Client: Which surface of bacterial L-rhamnose mutarotase does this 71-residue minibinder cover?

Target: MKRFAFKMYLKPGCEQEYAKRHAVIWPELKKMITEDQGVSNYSIFWDKETNLLFAYQECSKDTNSQDTTDVDPITQKWWDMMADIMDTHPDHSPVSVPLQELFHLD

Starting binder: SFNFSGMSDEEKIDRLFEILGEYGEYLDYDDLENLYNVLKRLQAKDDTIEVRHLLMAVEYYMKERLEEMAQ

Predicted complex (target, then binder):
Amino acid sequence: MKRFAFKMYLKPGCEQEYAKRHAVIWPELKKMITEDQGVSNYSIFWDKETNLLFAYQECSKDTNSQDTTDVDPITQKWWDMMADIMDTHPDHSPVSVPLQELFHLD
Amino acid sequence: SFNFSGMSDEEKIDRLFEILGEYGEYLDYDDLENLYNVLKRLQAKDDTIEVRHLLMAVEYYMKERLEEMAQ
């Protein structure tokens, strides 16, 4: 398992909407993330002070869920639906900055 | 089943997010079909991003329930 952490940029005032939409994550998207992409222990945290989103996930693959190479249609639909409340690239993938792991304890 | 009587369209959307977020995995097909019908009526009035989001969730849950019933 590889560990990935990254930050993303939420638009002002959208933290409740972000949480609300993820509480109703599409079941097919959930399967894609967990089964096809091999992601587990995926959490997204909001930093109220900076309005940043901090994400952590574990993955059986060398890439995380923010890898835009060969994106599946379900993930693309989710990006399109979320683009109004966060910063995205032109293809609607979230603007995402990897964080360096400095410490890990099992 | 869920009761939406007396709610504004905005209140219905908020309630649908609550129901699906808390119970979506556990709803049977009849409950999901009722939610689907409410969402289709909302969509006919105003096809918003929120309504489309909720429809995607309900439609997938309904597909899952049908597959479970067909075993």
């Amino acid at each position: 398992m590889k560990r990935f952490a990254f930050k993303m940029y939420l638009k002002p005032g959208c933290e409740q909407e972000y949480a609300k939409r993820h509480a109703v994550i599409w079941p097919e998207l959930k399967k894609m993330i967990t089964e096809d992409q091999g992601v587990s222990n995926y959490s997204i945290f909001w930093d109220k002070e900076t309005n940043l989103l901090f994400a952590y996930q574990e993955c059986s693959k060398d890439t995380n869920s923010q890898d835009t190479t060969d994106v599946d249609p379900i993930t693309q639909k989710w990006w399109d639906m979320m683009a109004d409340i966060m910063d995205t690239h032109p293809d609607h993938s979230p603007v995402s900055v990897p964080l360096q792991e400095l410490f890990h304890l099992d | 089943s869920f009761n939406f009587s007396g709610m504004s369209d905005e209140e219905k959307i908020d309630r649908l997010f609550e129901i699906l977020g808390e119970y979506g995995e556990y709803l049977d097909y009849d409950d999901l079909e009722n939610l689907y019908n409410v969402l289709k009526r909302l969509q006919a009035k105003d096809d918003t991003i929120e309504v489309r989001h909720l429809l995607m969730a309900v439609e997938y849950y309904m597909k899952e329930r049908l597959e479970e019933m067909a075993q």

Consultant: Its first and third helices cover the target's hydrophobic Val24, Trp26 and Pro27, plus nearby Trp78 and Met81. Charged target residues, including Glu17, Lys20 and Glu28, border this patch. All structures and binding effects here are inferred by computation, not measured.

Client: What does the first round, Gly21→Ala/Ala44→Lys/Ala57→Tyr in the binder, do?

Consultant: It brings a large predicted gain and becomes the working design. Ala57 only grazes the target, whereas Tyr57 rests against its Val24 and Pro27. Ala21 settles against target Ala23, while Lys44, in the second helix, makes no lasting contact. Better hydrophobic coverage probably helps, though no edit is isolated.

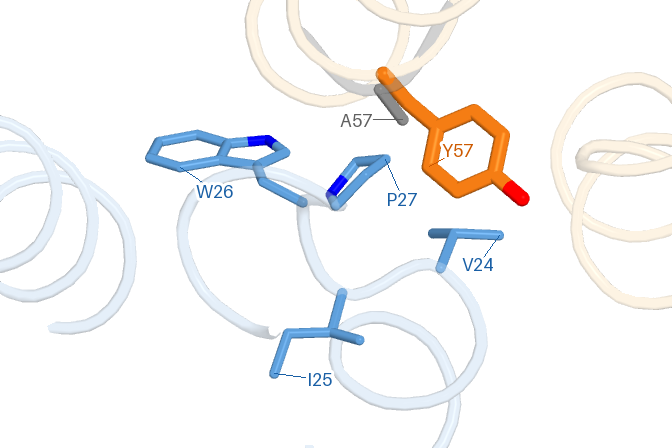
Ala57→Tyr beside target Val24, Trp26 and Pro27, with the old side chain gray, the new orange and target residues blue. Throughout, dashed lines are the polar contacts of just the one model drawn; the text follows the consensus of the predictions, so the two can differ.

Client: And Ala21→Leu/Tyr60→Leu?

Consultant: That is predicted to be very damaging, with no reliable placement of the binder. Leucine may crowd target Ala23, or poorly replace Tyr60's ring against target Pro27 and Glu28.

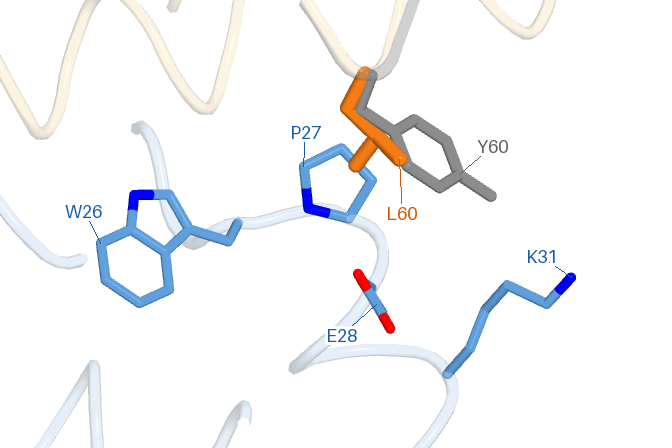
Tyr60→Leu, overlaid on the earlier pose, near target Pro27 and Glu28.

Client: What about Phe17→Tyr/His53→Asp?

Consultant: A large predicted loss, leaving the binding geometry uncertain. Binder His53 nestles among target Arg21, Val24, Trp26, Trp78 and Met81 and hydrogen-bonds to Val24's backbone. Burying a carboxylate there is probably costly.

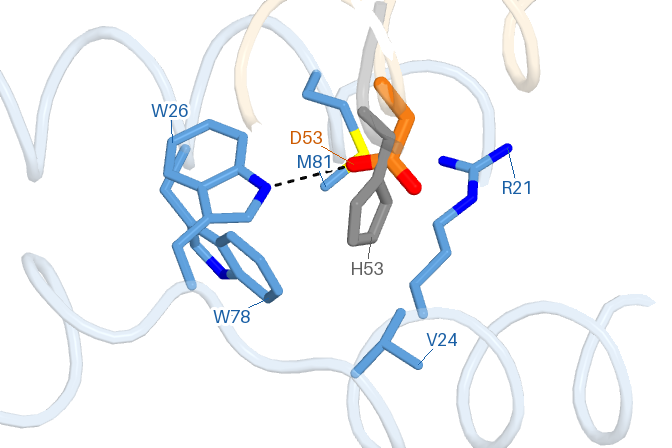
His53→Asp among target Val24, Trp26 and Trp78.

Client: How does Asp14→Asn/Phe17→Glu fare?

Consultant: It is computed to be strongly unfavorable, and no dependable complex emerges. Asp14 only brushes target Lys20, so losing Phe17's ring against target Lys20 and Val24 seems the likelier cause.

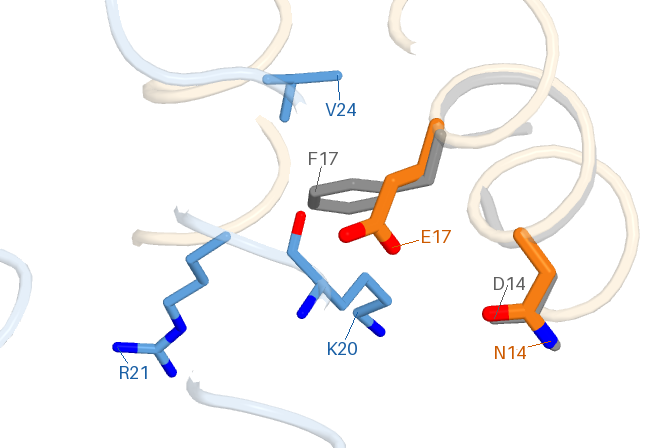
Asp14→Asn/Phe17→Glu, overlaid on the earlier pose, near target Lys20 and Val24.

Client: Ile49→Met/Tyr57→Asp?

Consultant: This is predicted to impair binding severely, with the new contacts unresolved. Methionine keeps Ile49's nonpolar character by target Met81, but aspartate seems ill suited to the hydrophobic surface under Tyr57.

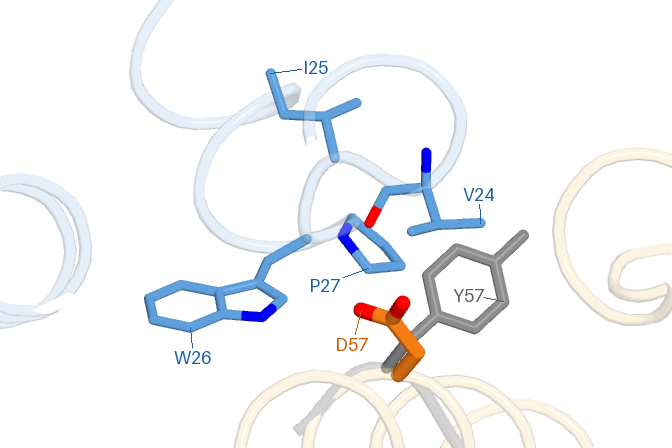
Tyr57→Asp, overlaid on the earlier pose, near target Val24 and Pro27.

Client: What happens with Asp14→Tyr/Tyr57→Arg?

Consultant: The predicted loss is large, and the binder's position unclear. Asp14 makes little contact beforehand, while flexible, charged arginine may be a poor substitute for Tyr57's flat ring over target Pro27.

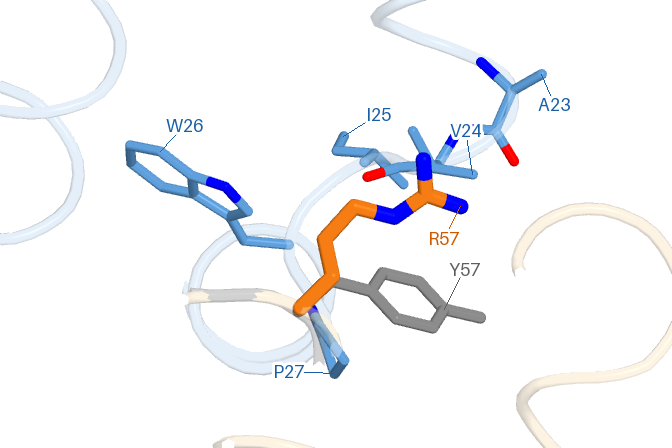
Tyr57→Arg, overlaid on the earlier pose, near target Val24 and Pro27.

Client: And Leu16→Ile/Phe17→Tyr/Val38→Thr?

Consultant: It is predicted to be highly damaging. Tyr17 keeps phenylalanine's contacts with target Lys20 and Val24, although binder Ala21 loses target Ala23. Positions 16 and 38 never steadily touch the target, so contacts explain little; the binder's own packing may suffer.

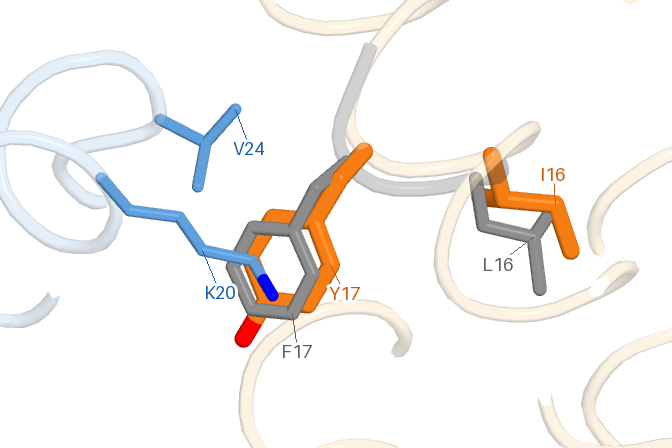
Leu16→Ile/Phe17→Tyr with target Lys20 and Val24.

Client: What of Ile49→Thr/Tyr60→Thr?

Consultant: A large predicted loss. Thr49 still meets target Met81, and Thr60 keeps target Pro27 but loses Glu28. The smaller side chains probably bury less surface, and a new salt bridge from binder Glu50 to target Lys20 apparently cannot compensate.

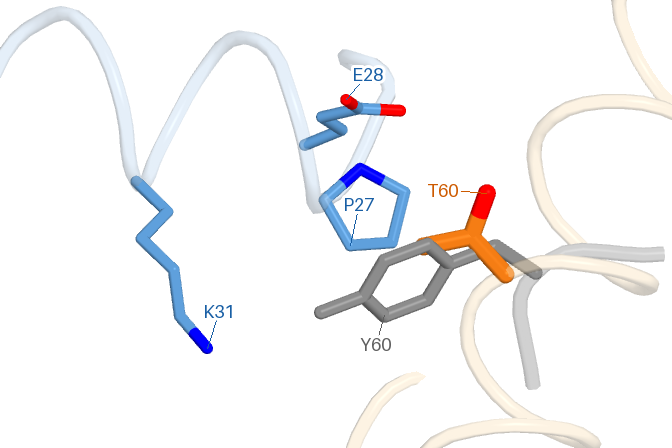
Tyr60→Thr near target Pro27, Glu28 and Lys31.

Client: How about Phe17→Tyr/Glu50→Gln?

Consultant: This is predicted to be advantageous and becomes the working design. Binder Glu50 sits near the similarly charged target Glu17; neutral Gln50 hydrogen-bonds to it instead. Binder Tyr17 retains the ring's contacts, while Ile49 gains target Asp84 and Met56 gains target Ile74 and Lys77. Relieved repulsion is the likeliest explanation, though the edits come together.

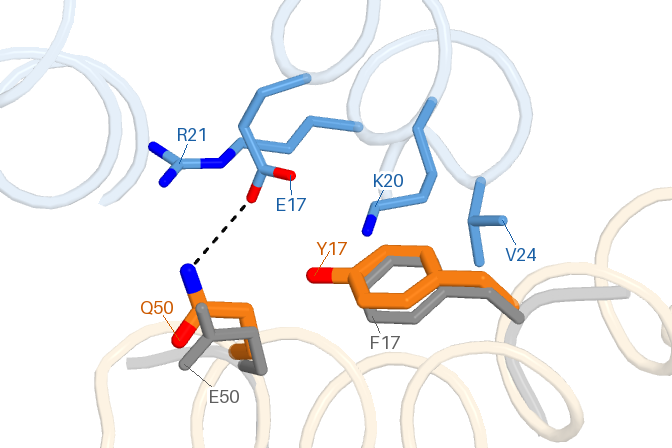
Phe17→Tyr/Glu50→Gln near target Glu17, Lys20 and Val24.

Client: Then Leu20→Met/Gln50→Glu?

Consultant: It is computed to be very unfavorable. Met20 touches target Val24 more fully than leucine does, but Glu50 trades the hydrogen bond to target Glu17 for like charges side by side, again suggesting repulsion.

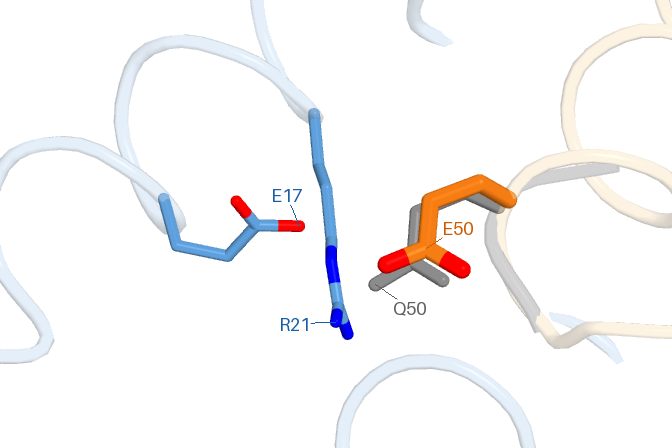
Gln50→Glu beside target Glu17 and Arg21.

Client: What does Ala21→Pro/Tyr57→Arg do?

Consultant: It is predicted to impair binding greatly, and yields no trustworthy arrangement. Proline may distort the first helix beside target Ala23, while arginine removes the ring lying along target Val24 through Pro27.

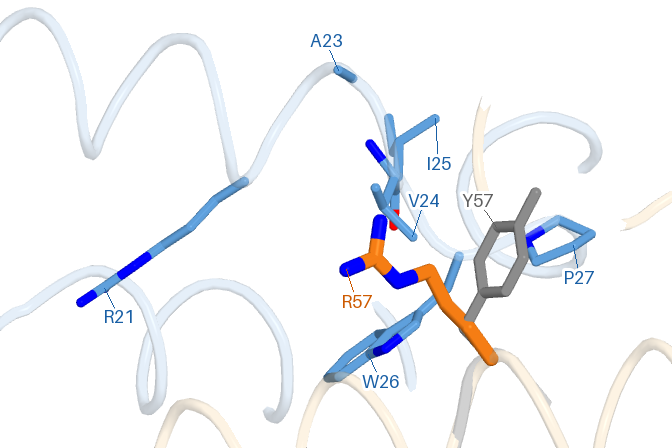
Tyr57→Arg, overlaid on the earlier pose, along target Val24 through Pro27.

Client: And Met56→Arg/Tyr61→Phe?

Consultant: The predicted loss is large. Arg56 keeps target Trp26 and forms a salt bridge with Glu28, but gives up methionine's packing against target Ile74 and Lys77 and brings positive charge near that lysine. Phe61 preserves the contact with target Pro27, so suspicion falls mainly on arginine.

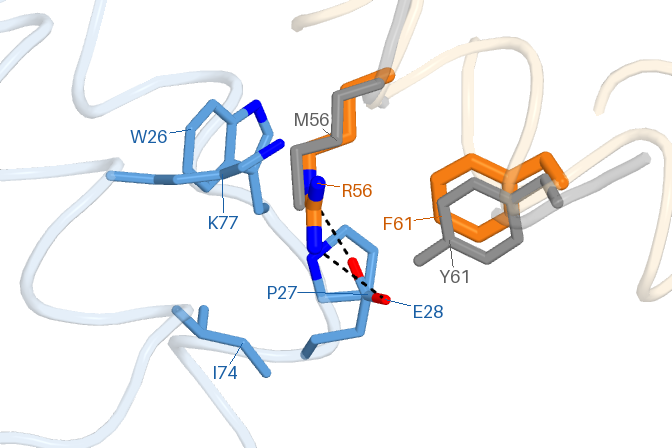
Met56→Arg/Tyr61→Phe near target Trp26, Pro27, Glu28 and Lys77.

Client: Tyr17→Gln/Ala21→Leu/Ile49→Ala?

Consultant: Together they are predicted to be severely damaging, with no settled binding mode. Glutamine removes the ring over target Val24, leucine may crowd target Ala23, and alanine offers target Met81 less surface. Their shares cannot be separated.

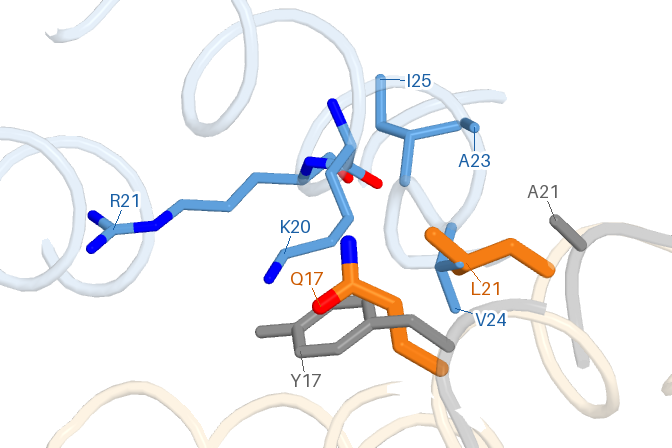
Tyr17→Gln/Ala21→Leu, overlaid on the earlier pose, near target Lys20, Ala23 and Val24.

Client: What about Tyr17→Trp/His53→Trp/Tyr57→Glu?

Consultant: This round is computed to be strongly unfavorable, and the binder cannot be placed reliably. All three original residues meet target Val24. Tryptophans may be too bulky there, especially in His53's niche, and glutamate puts charge against nonpolar surface.

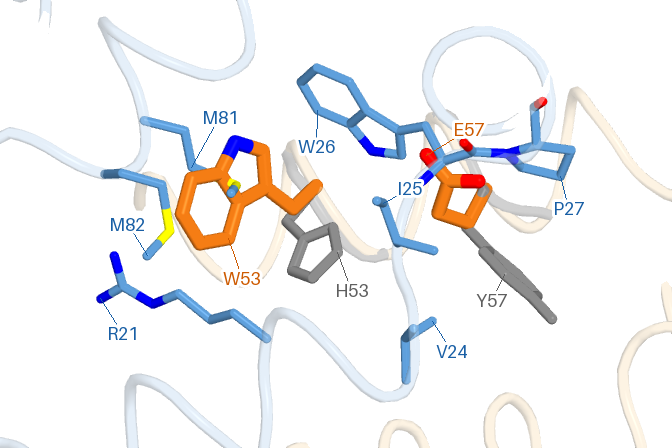
His53→Trp/Tyr57→Glu, overlaid on the earlier pose, near target Val24, Trp26 and Met81.

Client: How does Ile49→Pro/Met56→Tyr fare?

Consultant: It is predicted to improve binding, and both edits enter the working design. Pro49 retains target Met81 and Asp84. Tyr56 loses target Ile74 but keeps Trp26 and Lys77 and hydrogen-bonds to Glu28, plausibly suiting this mixed surface because it is uncharged. Binder Leu20 and Gln50 also gain packing against target Val24 and Arg21, respectively. Neither edit can be credited alone.

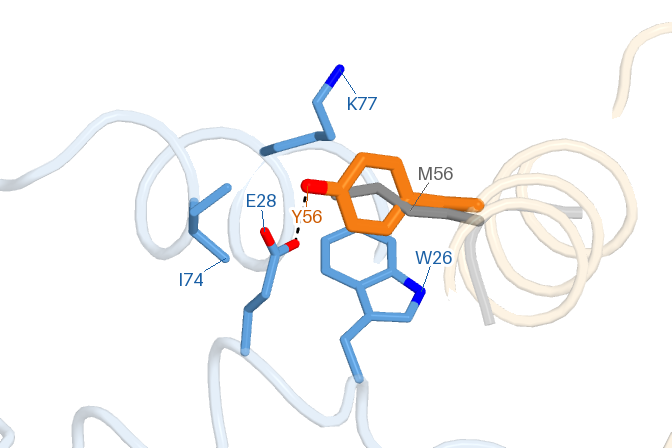
Met56→Tyr among target Trp26, Glu28, Ile74 and Lys77.

Client: And Tyr17→Leu/Ala21→Thr?

Consultant: A large predicted loss. Leu17 keeps target Lys20 and Val24 but misses Arg21, and Thr21 only skims target Ala23. Binder His53 gains a backbone hydrogen bond yet loses target Trp78, and Tyr57 loses target Ile25, suggesting a wider shift in fit.

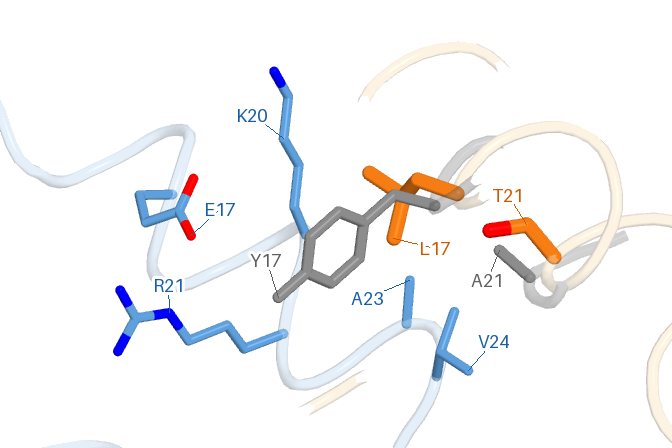
Tyr17→Leu/Ala21→Thr near target Lys20, Arg21, Ala23 and Val24.

Client: What happens with Tyr17→Ser/His53→Asp?

Consultant: It is predicted to be very damaging, leaving no credible docked position. Serine is probably too short to cover target Val24, and aspartate again brings charge toward target Trp26 and Trp78.

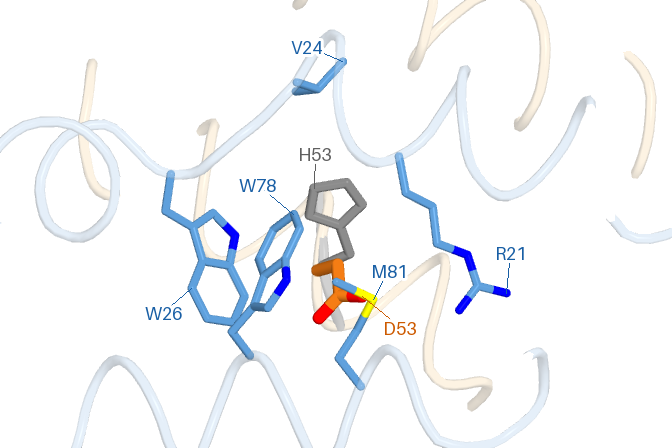
His53→Asp, overlaid on the earlier pose, among target Val24, Trp26 and Trp78.

Client: And Ala21→Asn/Pro49→Thr?

Consultant: That is computed to be highly unfavorable. Asn21 still meets target Ala23, and Thr49 keeps target Met81 but loses Asp84. Binder Gln50 loses target Arg21, while Tyr56 gains target Ile74. These modest changes do not fully explain the result.

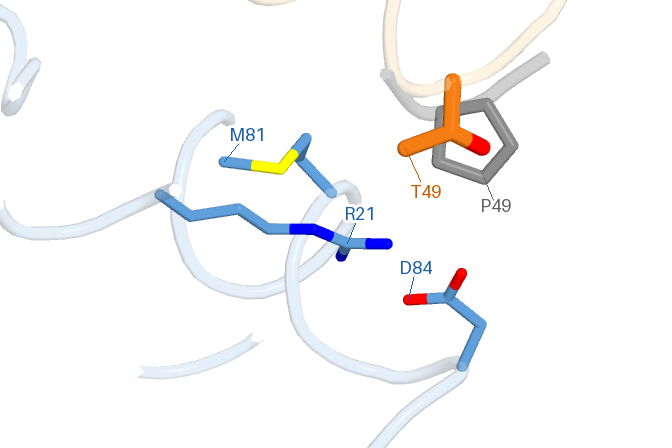
Pro49→Thr near target Arg21, Met81 and Asp84.

Client: Which design comes out best overall?

Consultant: The working design from round fifteen, a large predicted gain over the start. It carries Phe17→Tyr/Gly21→Ala/Ala44→Lys/Ile49→Pro/Glu50→Gln/Met56→Tyr/Ala57→Tyr.

Final binder: SFNFSGMSDEEKIDRLYEILAEYGEYLDYDDLENLYNVLKRLQKKDDTPQVRHLLYYVEYYMKERLEEMAQ

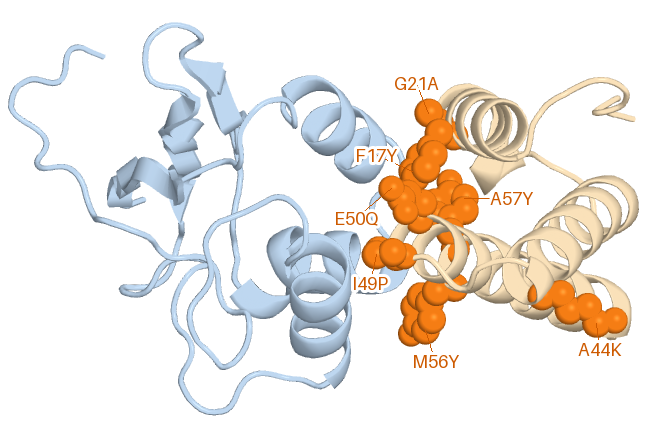
The final complex, with the target pale blue, the binder pale orange and side chains differing from the start as orange spheres.

Client: So what does this target want from a binder?

Consultant: The predictions favor His53 at the center, hydrogen-bonding to the target loop, with aromatic rings at binder positions 17 and 57 around target Val24 and a small alanine at 21 against target Ala23. Around these, they favor neutral Gln50 facing target Glu17, Pro49 against target Met81, and tyrosines at 56 and 60 along target Trp26 through Glu28.

They disfavor charge at binder positions 53 and 57, glutamate at 50, arginine at 56, larger residues at 21, and losing the rings at 17 or 60. Because every round combines edits, each single-position preference remains an inference.